Q: The target is an archaeal metallochaperone, or possibly one domain of it: MEERKVKLRIYGMTCDDCVRTVSRGLKNQEGVRDVKVSLKDGIGEVEFDPTKVSPEGLLKNKVFEKPSHYKATLMEQ

The starting binder is a nanobody: QVQLVESGGGLVQPGGSLRLSCAASGFTFDSYAMNWVRQPPGKGLEWVSGIDNDGNFITYADSVEGRFTIIRDNDKKMVYLQMTSLKTEDTAVYYCAREKVSEYFDVTFYFDVEGQGTQVTVSS

Predicted complex (target, then binder):
């Protein structure tokens, strides 16, 4: 079973409730196995199955879909 | 293969203007935030400005705010830095860069310089 991790820059998180919302949204996506989100750093670390979702696909998660306050971008690993 | 190619630098007098360009290729450009960083003579890298993937979140270092404008064009895969009211302390090699995550706990981002940069010299 394949596993890959990426870190995302996450904008729009200002409180712990924001972190829980973003984490839950990412965990609901097919192929995502684990999510760790840091409010202080503005970073989400996502563990996922690369055969089911791509790093670019994580940016399309409904939690980031407009009119959401949250958005994410890829980072050089 | 990832490439970032900076251009548009030159010699200008204080108070002058320049527009820097950065041409990107080899990655999904519209999925990344982009930044300008600079290296003054004999010094380390200094962050200048950042722009998110669609241009809705823009930040500037205090030293350049009000004088520099960062712009991106995702169709052309370009980032620009419009510089006005240039000062001698703006003299540096300027690079565009993607954000890279630090391995260290107390440092969140740093910038991996991938291009050759473009020299800006502000001198009377």
């Amino acid at each position: 079973m394949e596993e890959r991790k990426v870190k995302l820059r996450i904008y729009g998180m200002t409180c712990d409730d924001c972190v829980r919302t973003v984490s839950r949204g990412l965990k609901n996506q097919e192929g995502v196995r684990d999510v760790k989100v840091s409010l202080k750093d503005g970073i989400g670390e996502v563990e996922f199955d690369p055969t089911k979702v791509s790093p670019e696909g994580l940016l399309k998660n409904k939690v980031f879909e407009k009119p959401s306050h949250y958005k994410a971008t890829l980072m050089e690993q | 293969q990832v490439q970032l190619v900076e251009s548009g630098g030159g010699l200008v007098q204080p108070g002058g203007s320049l527009r820097l360009s950065c041409a990107a290729s080899g990655f999904t450009f519209d999925s990344y935030a982009m930044n300008w960083v600079r290296q003054p003579p004999g010094k380390g890298l200094e962050w200048v400005s950042g722009i998110d993937n669609d241009g809705n979140f823009i930040t500037y270092a205090d030293s350049v705010e009000g004088r520099f404008t960062i712009i991106r064009d995702n169709d052309k895969k370009m980032v620009y830095l419009q510089m006005t009211s240039l000062k001698t302390e703006d003299t540096a090699v300027y690079y565009c860069a993607r954000e890279k995550v630090s391995e260290y706990f107390d440092v969140t981002f740093y910038f991996d310089v991938e291009g050759q940069g473009t020299q800006v010299t502000v001198s009377s």

How does it sit?

A: Numbered sequentially, not by an antibody scheme, binder S31 and Y32 lie against target L74, while binder D52 and D54 pair with target K71. In the binder's long third loop, R98 pairs with target E76 and E99 with target R9. All structures and effects on binding here come from computation, not experiment.

Q: Binder A33 grazes target Y11, T73 and L74, and D52 rests on Y11 besides pairing with K71. With A33Y/D52Q, would predicted binding get stronger?

A: No, it would weaken instead. No reliable pose emerges, so crowding and a lost salt bridge are only possible causes.

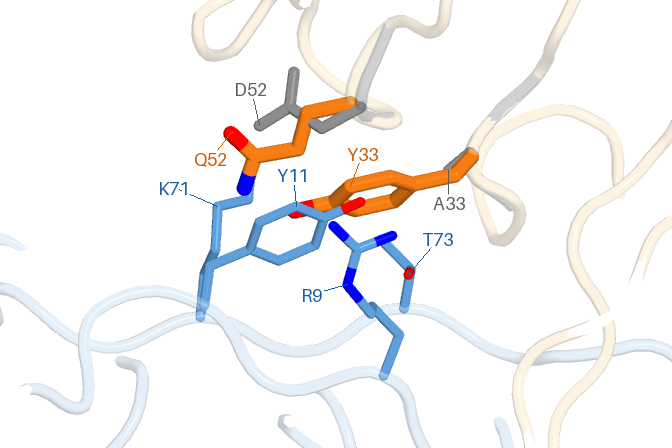
A33Y/D52Q is overlaid on the earlier pose near target R9, Y11, K71 and T73, with old side chains gray, new ones orange and target residues blue. Only one of the repeated predictions is pictured each time, with dashes for its possible hydrogen bonds; the text goes by what most predictions agree on, which may be fewer bonds.

Q: If we make D52W alone, replacing that partner of Y11 and K71, do we lose affinity?

A: Yes, predicted affinity falls. The pose is uncertain, but tryptophan cannot supply the charge that probably suits K71.

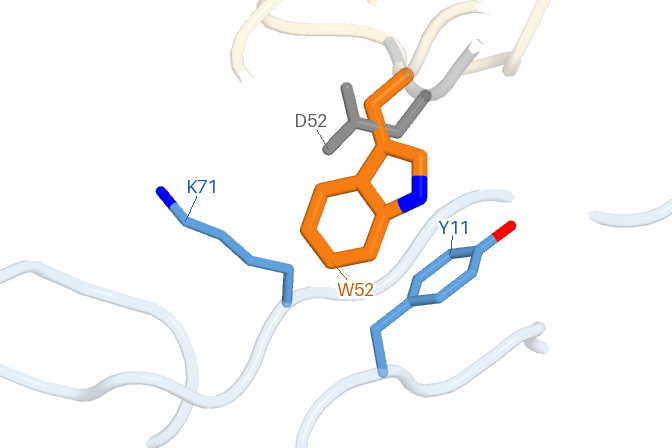
D52W is shown beside target Y11 and K71.

Q: Binder V101 lies against target K7 and M75, and A33 near Y11. Any binding benefit from A33D/V101A?

A: None, it's a predicted liability. The design has no dependable pose, and neither mutation can be singled out.

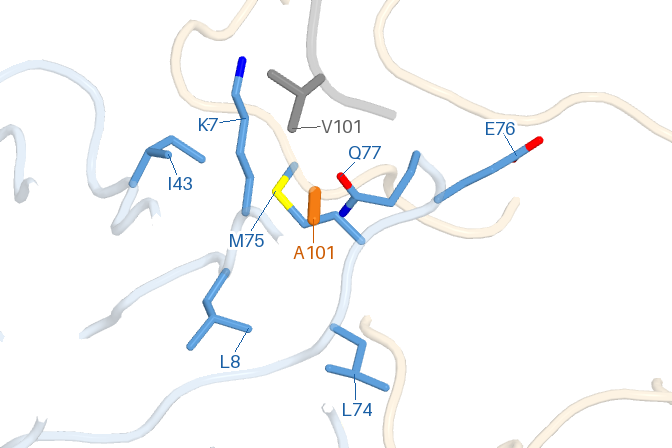
V101A is overlaid on the earlier pose near target K7, M75 and E76.

Q: Binder N53 hydrogen-bonds to target K71 and touches T73, while R98 pairs with E76. Would N53D/R98S strengthen binding?

A: No, it is predicted to weaken. Losing the E76 salt bridge may matter, though there is no trustworthy pose to check.

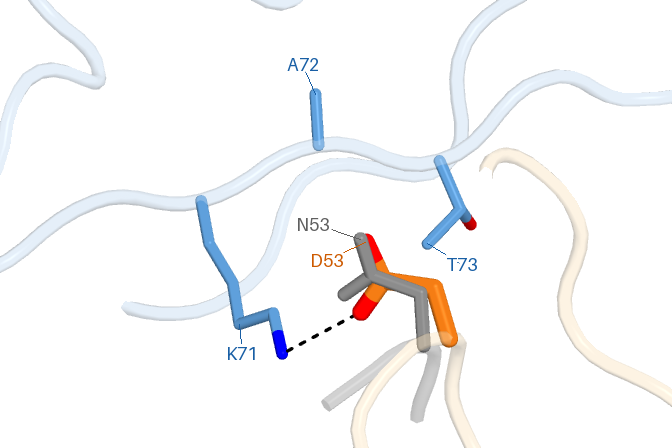
N53D is shown with target K71, A72 and T73.

Q: Binder S31 touches target L74 and shares a backbone hydrogen bond with it, and T108 rests on target D41. Does S31L/T108P cost affinity?

A: No, we gain predicted affinity, and this becomes the parent sequence. L31 keeps the L74 contacts and reaches target L59, while P108 largely leaves D41. Binder V101 gains a backbone bond to target E76, though T28 and N53 lose their hydrogen bonds. Leucine plausibly suits the hydrophobic patch, but either mutation could be responsible.

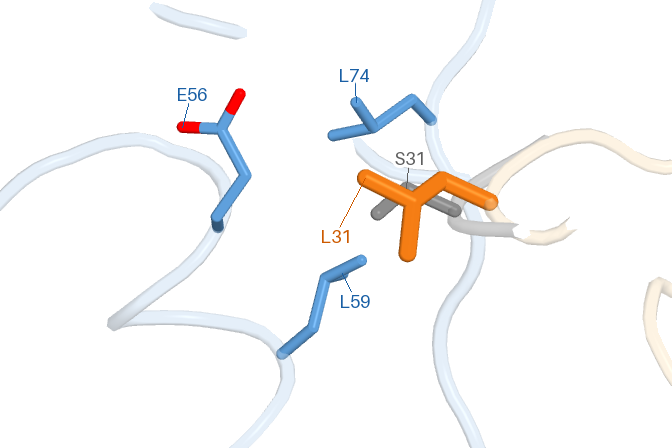
S31L is shown with target E56, L59 and L74.

Q: Binder L31 now sits on that patch, and N56 only brushes target K66 and K71. Any benefit from L31I/N56D?

A: None, it's a large predicted liability. I31 keeps the same partners and D56 gains a salt bridge to K71, so the contacts don't explain the drop.

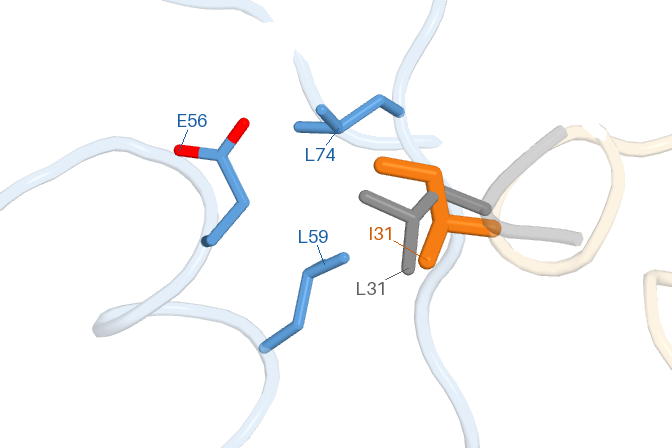
L31I is shown beside target E56, L59 and L74.

Q: Binder P108 hardly reaches target D41. Would P108Q make binding stronger?

A: No, modelled binding weakens. Q108 settles against D41, but binder D52, Y104 and F105 lose contacts with target K71, K7 and K36, respectively. Proline's rigidity may help shape the loop.

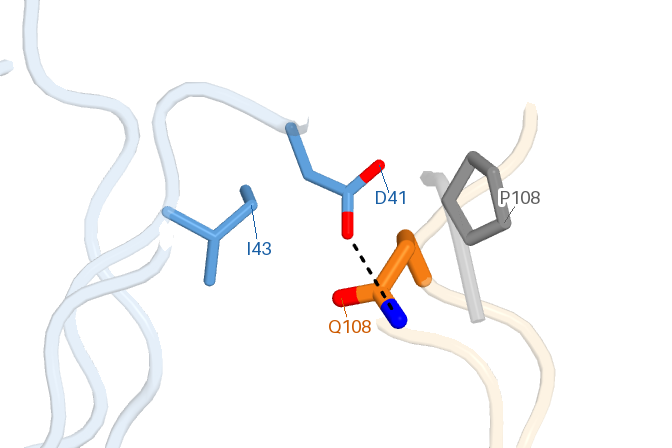
P108Q is shown with target D41 and I43.

Q: If we make N56D alone, where the binder's asparagine skims K66 and K71, do we lose affinity?

A: No, predicted affinity rises, and N56D joins the parent sequence. D56 forms salt bridges with both lysines, so complementary charge is the likely reason. This also implicates L31I in the earlier drop, perhaps because isoleucine branches close to the backbone.

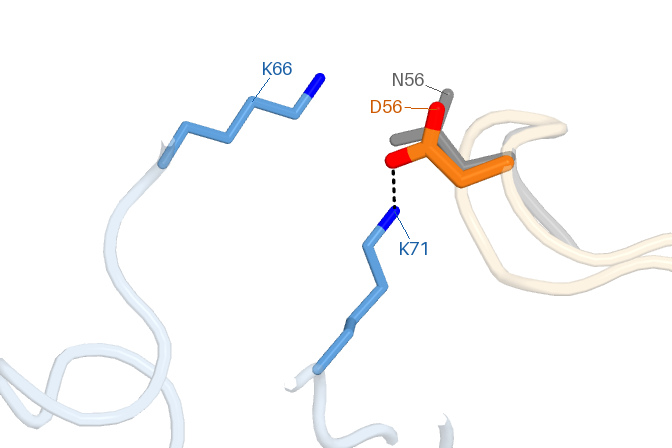
N56D is shown with target K66 and K71.

Q: Binder D54 pairs with those lysines too, and E99 with target R9. Any benefit from D54Q/E99N?

A: None, predicted binding suffers. Q54 still touches K71 and N99 keeps its backbone bond to target E76, but both lose their salt bridges. Neutral amides seem poor substitutes, though the two effects can't be separated.

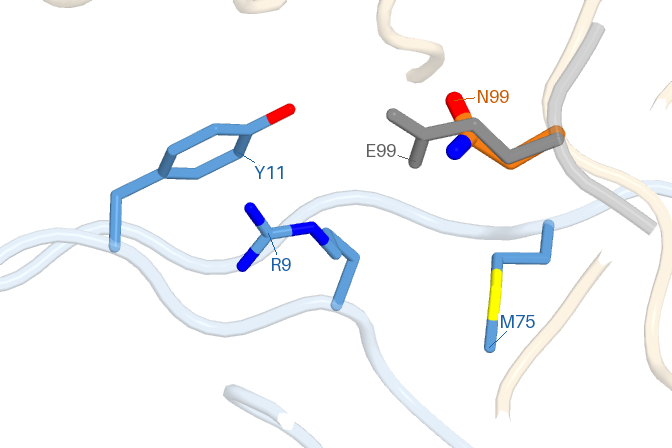
E99N is shown near target R9, Y11 and M75.

Q: Binder R98 lies against target E76. Would R98N tighten binding?

A: No, it is predicted to weaken sharply. N98 scarcely reaches E76, and binder D56 and E99 lose some packing. Arginine's length and positive charge probably both suit this glutamate.

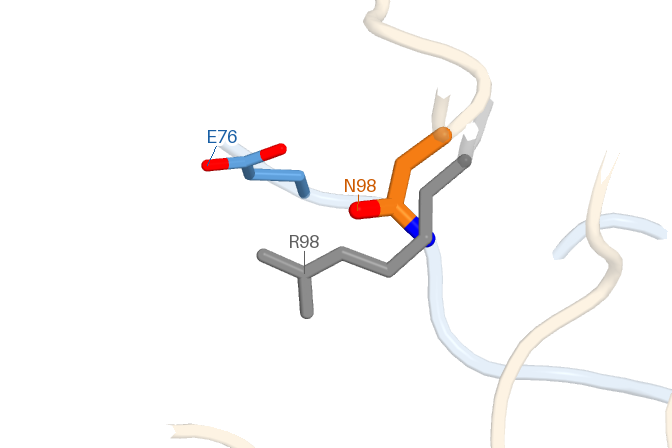
R98N is shown beside target E76.

Q: Binder D56 bridges the two lysines, and F109 nestles against target R9, I43 and M75. Do we lose affinity with D56W/F109H?

A: Yes, computed affinity falls steeply. W56 loses both salt bridges, and H109 no longer touches R9. Either the missing charge or the smaller, more polar ring at 109 could contribute.

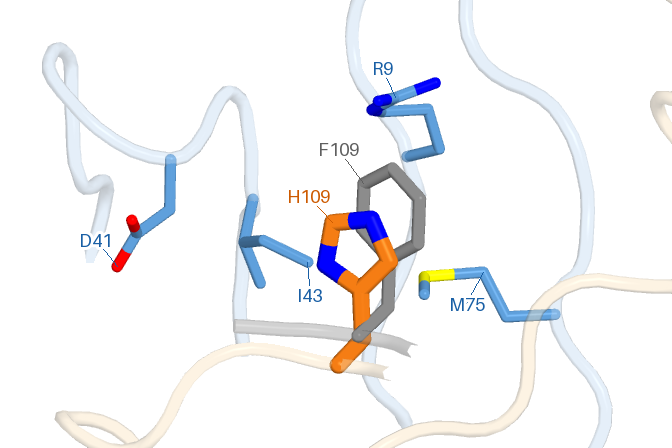
F109H is shown among target R9, D41, I43 and M75.

Q: Binder Y32 covers target L74 and M75, while V101 touches K7, M75 and Q77. Any benefit from Y32W/V101A?

A: Yes, a large predicted benefit, and both enter the parent sequence. W32 extends its contact to target E76. A101 gives up Q77 but keeps K7, M75 and the backbone bond to E76, and binder E103 gains a backbone bond to K7. The broader ring may cover more surface while alanine lets the loop settle, but neither is tested alone.

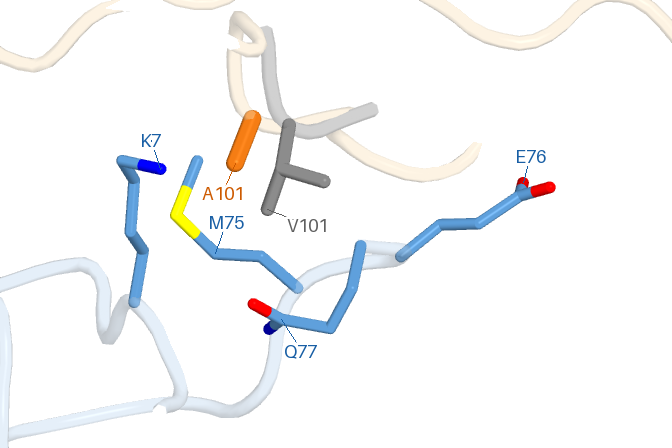
V101A is shown with target K7, M75, E76 and Q77.

Q: With binder A101 tucked against K7 and M75, would A101R make binding stronger?

A: No, predicted binding is far weaker. No reliable pose emerges, but a long, positive side chain may be crowded here and repelled by K7.

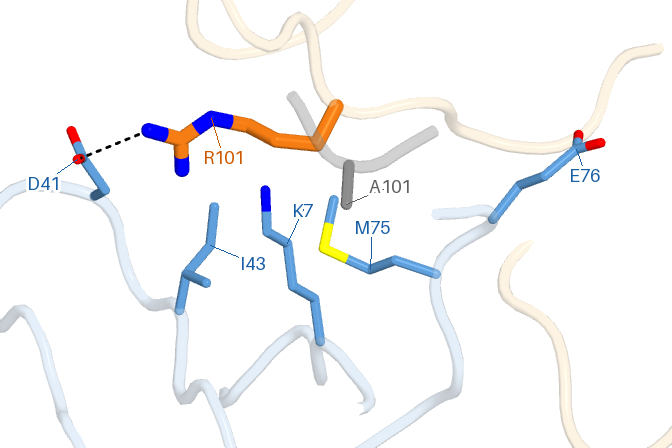
A101R is shown near target K7, M75 and E76.

Q: Binder A33 grazes target Y11 and T73, and Y104 grazes K7. Does A33F/Y104W cost affinity?

A: Yes, predicted affinity drops a long way. F33 presses against target R9 and Y11, W104 stays peripheral, and binder F57 loses target G12. Bulk at 33 may disturb its neighbours, although W104 can't be cleared.

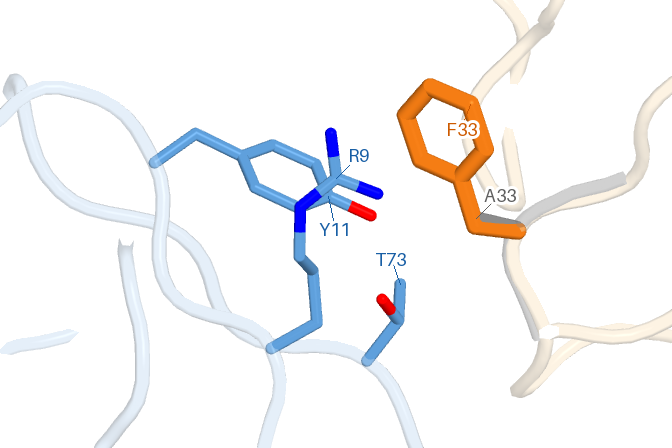
A33F is shown with target R9, Y11 and T73.

Q: Any benefit from L31Y/A33E, replacing the binder's leucine on L59 and L74 and its alanine near Y11?

A: None, it's a severe predicted liability. With no dependable pose, it is only an inference that one or both side chains outgrow their space.

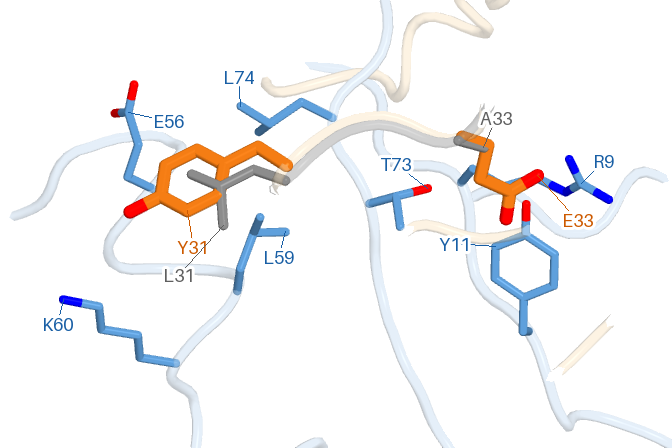
L31Y/A33E is overlaid on the earlier pose near target Y11, L59, T73 and L74.

Q: Binder D112 touches target E76, acid against acid. Would D112H strengthen binding?

A: No, predicted binding stays about the same, so the parent sequence keeps D112. H112 removes the like-charge pairing and hydrogen-bonds to E76, which suggests this contact carries little weight.

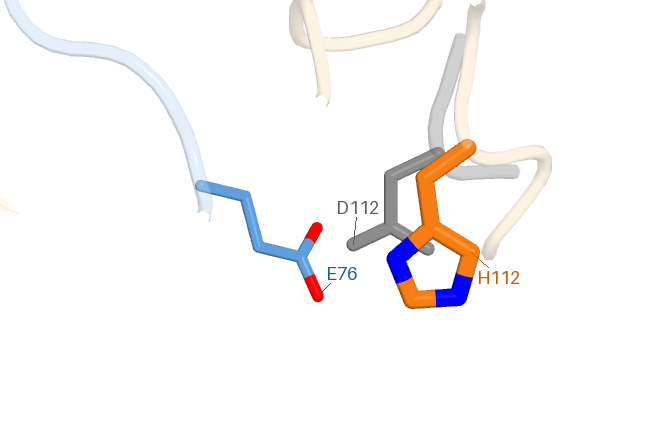
D112H is shown beside target E76.

Q: Binder D52 engages target Y11 and K71, while V107 hardly meets D41. Do we lose affinity with D52I/V107R?

A: Yes, modelled affinity falls. I52 touches target Y11, K71 and T73 without a salt bridge, and R107 remains marginal. Binder D54 and D56 also lose their bridges to K66, so extra packing apparently doesn't make up for lost charge pairing.

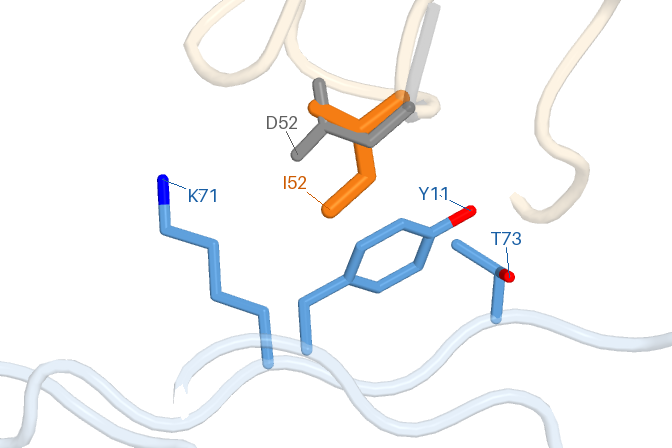
D52I is shown with target Y11, K71 and T73.

Q: Binder D56 pairs with target K66 and K71, and F57 lies over Y11 and G12. Any benefit from D56R/F57L?

A: None, it's a predicted liability. R56 puts positive charge near K66, binder D54 loses its bridge to that lysine, and L57 misses G12. Repulsion and reduced packing may both count.

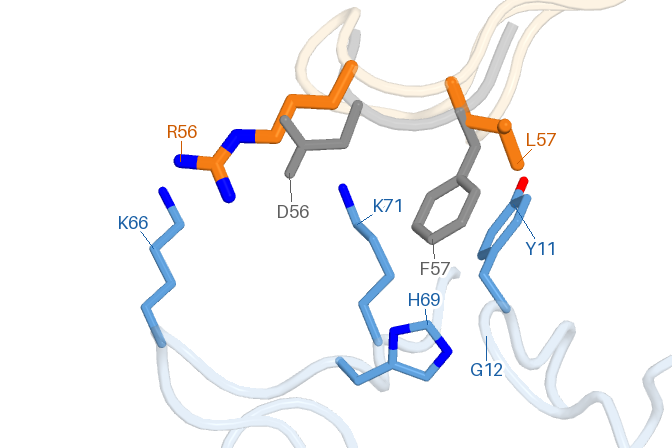
D56R/F57L is shown with target Y11, G12, K66 and K71.

Q: Which design comes out best overall?

A: The one carrying S31L/Y32W/N56D/V101A/T108P, which has a confidently modelled interface and is predicted to bind far better than the start: QVQLVESGGGLVQPGGSLRLSCAASGFTFDLWAMNWVRQPPGKGLEWVSGIDNDGDFITYADSVEGRFTIIRDNDKKMVYLQMTSLKTEDTAVYYCAREKASEYFDVPFYFDVEGQGTQVTVSS

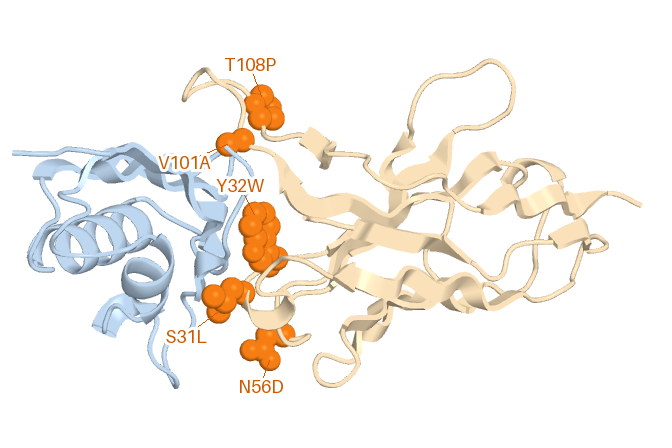
The final complex has the target in pale blue and the binder in pale orange, with side chains that differ from the start as orange spheres.

Q: What does this target want from a binder?

A: The predictions favor acids at binder positions 52, 54 and 56, facing target K66 and K71, along with R98 for target E76 and E99 for target R9. They favor leucine at 31 and tryptophan at 32 over the hydrophobic surface of target L59, L74 and M75, with a small A101 and a rigid P108 in the long loop, though W32 and A101 are supported only as a pair. Binder F57, F105 and F109 supply further packing, and backbone hydrogen bonds hold target L74 and E76.

Designs fare worse in the predictions when they remove those acids, shorten R98, put arginine at 101, or replace L31 with isoleucine or tyrosine. Keeping A33 small also looks prudent, since every design that enlarges it is predicted to bind more weakly, although each carries a second mutation.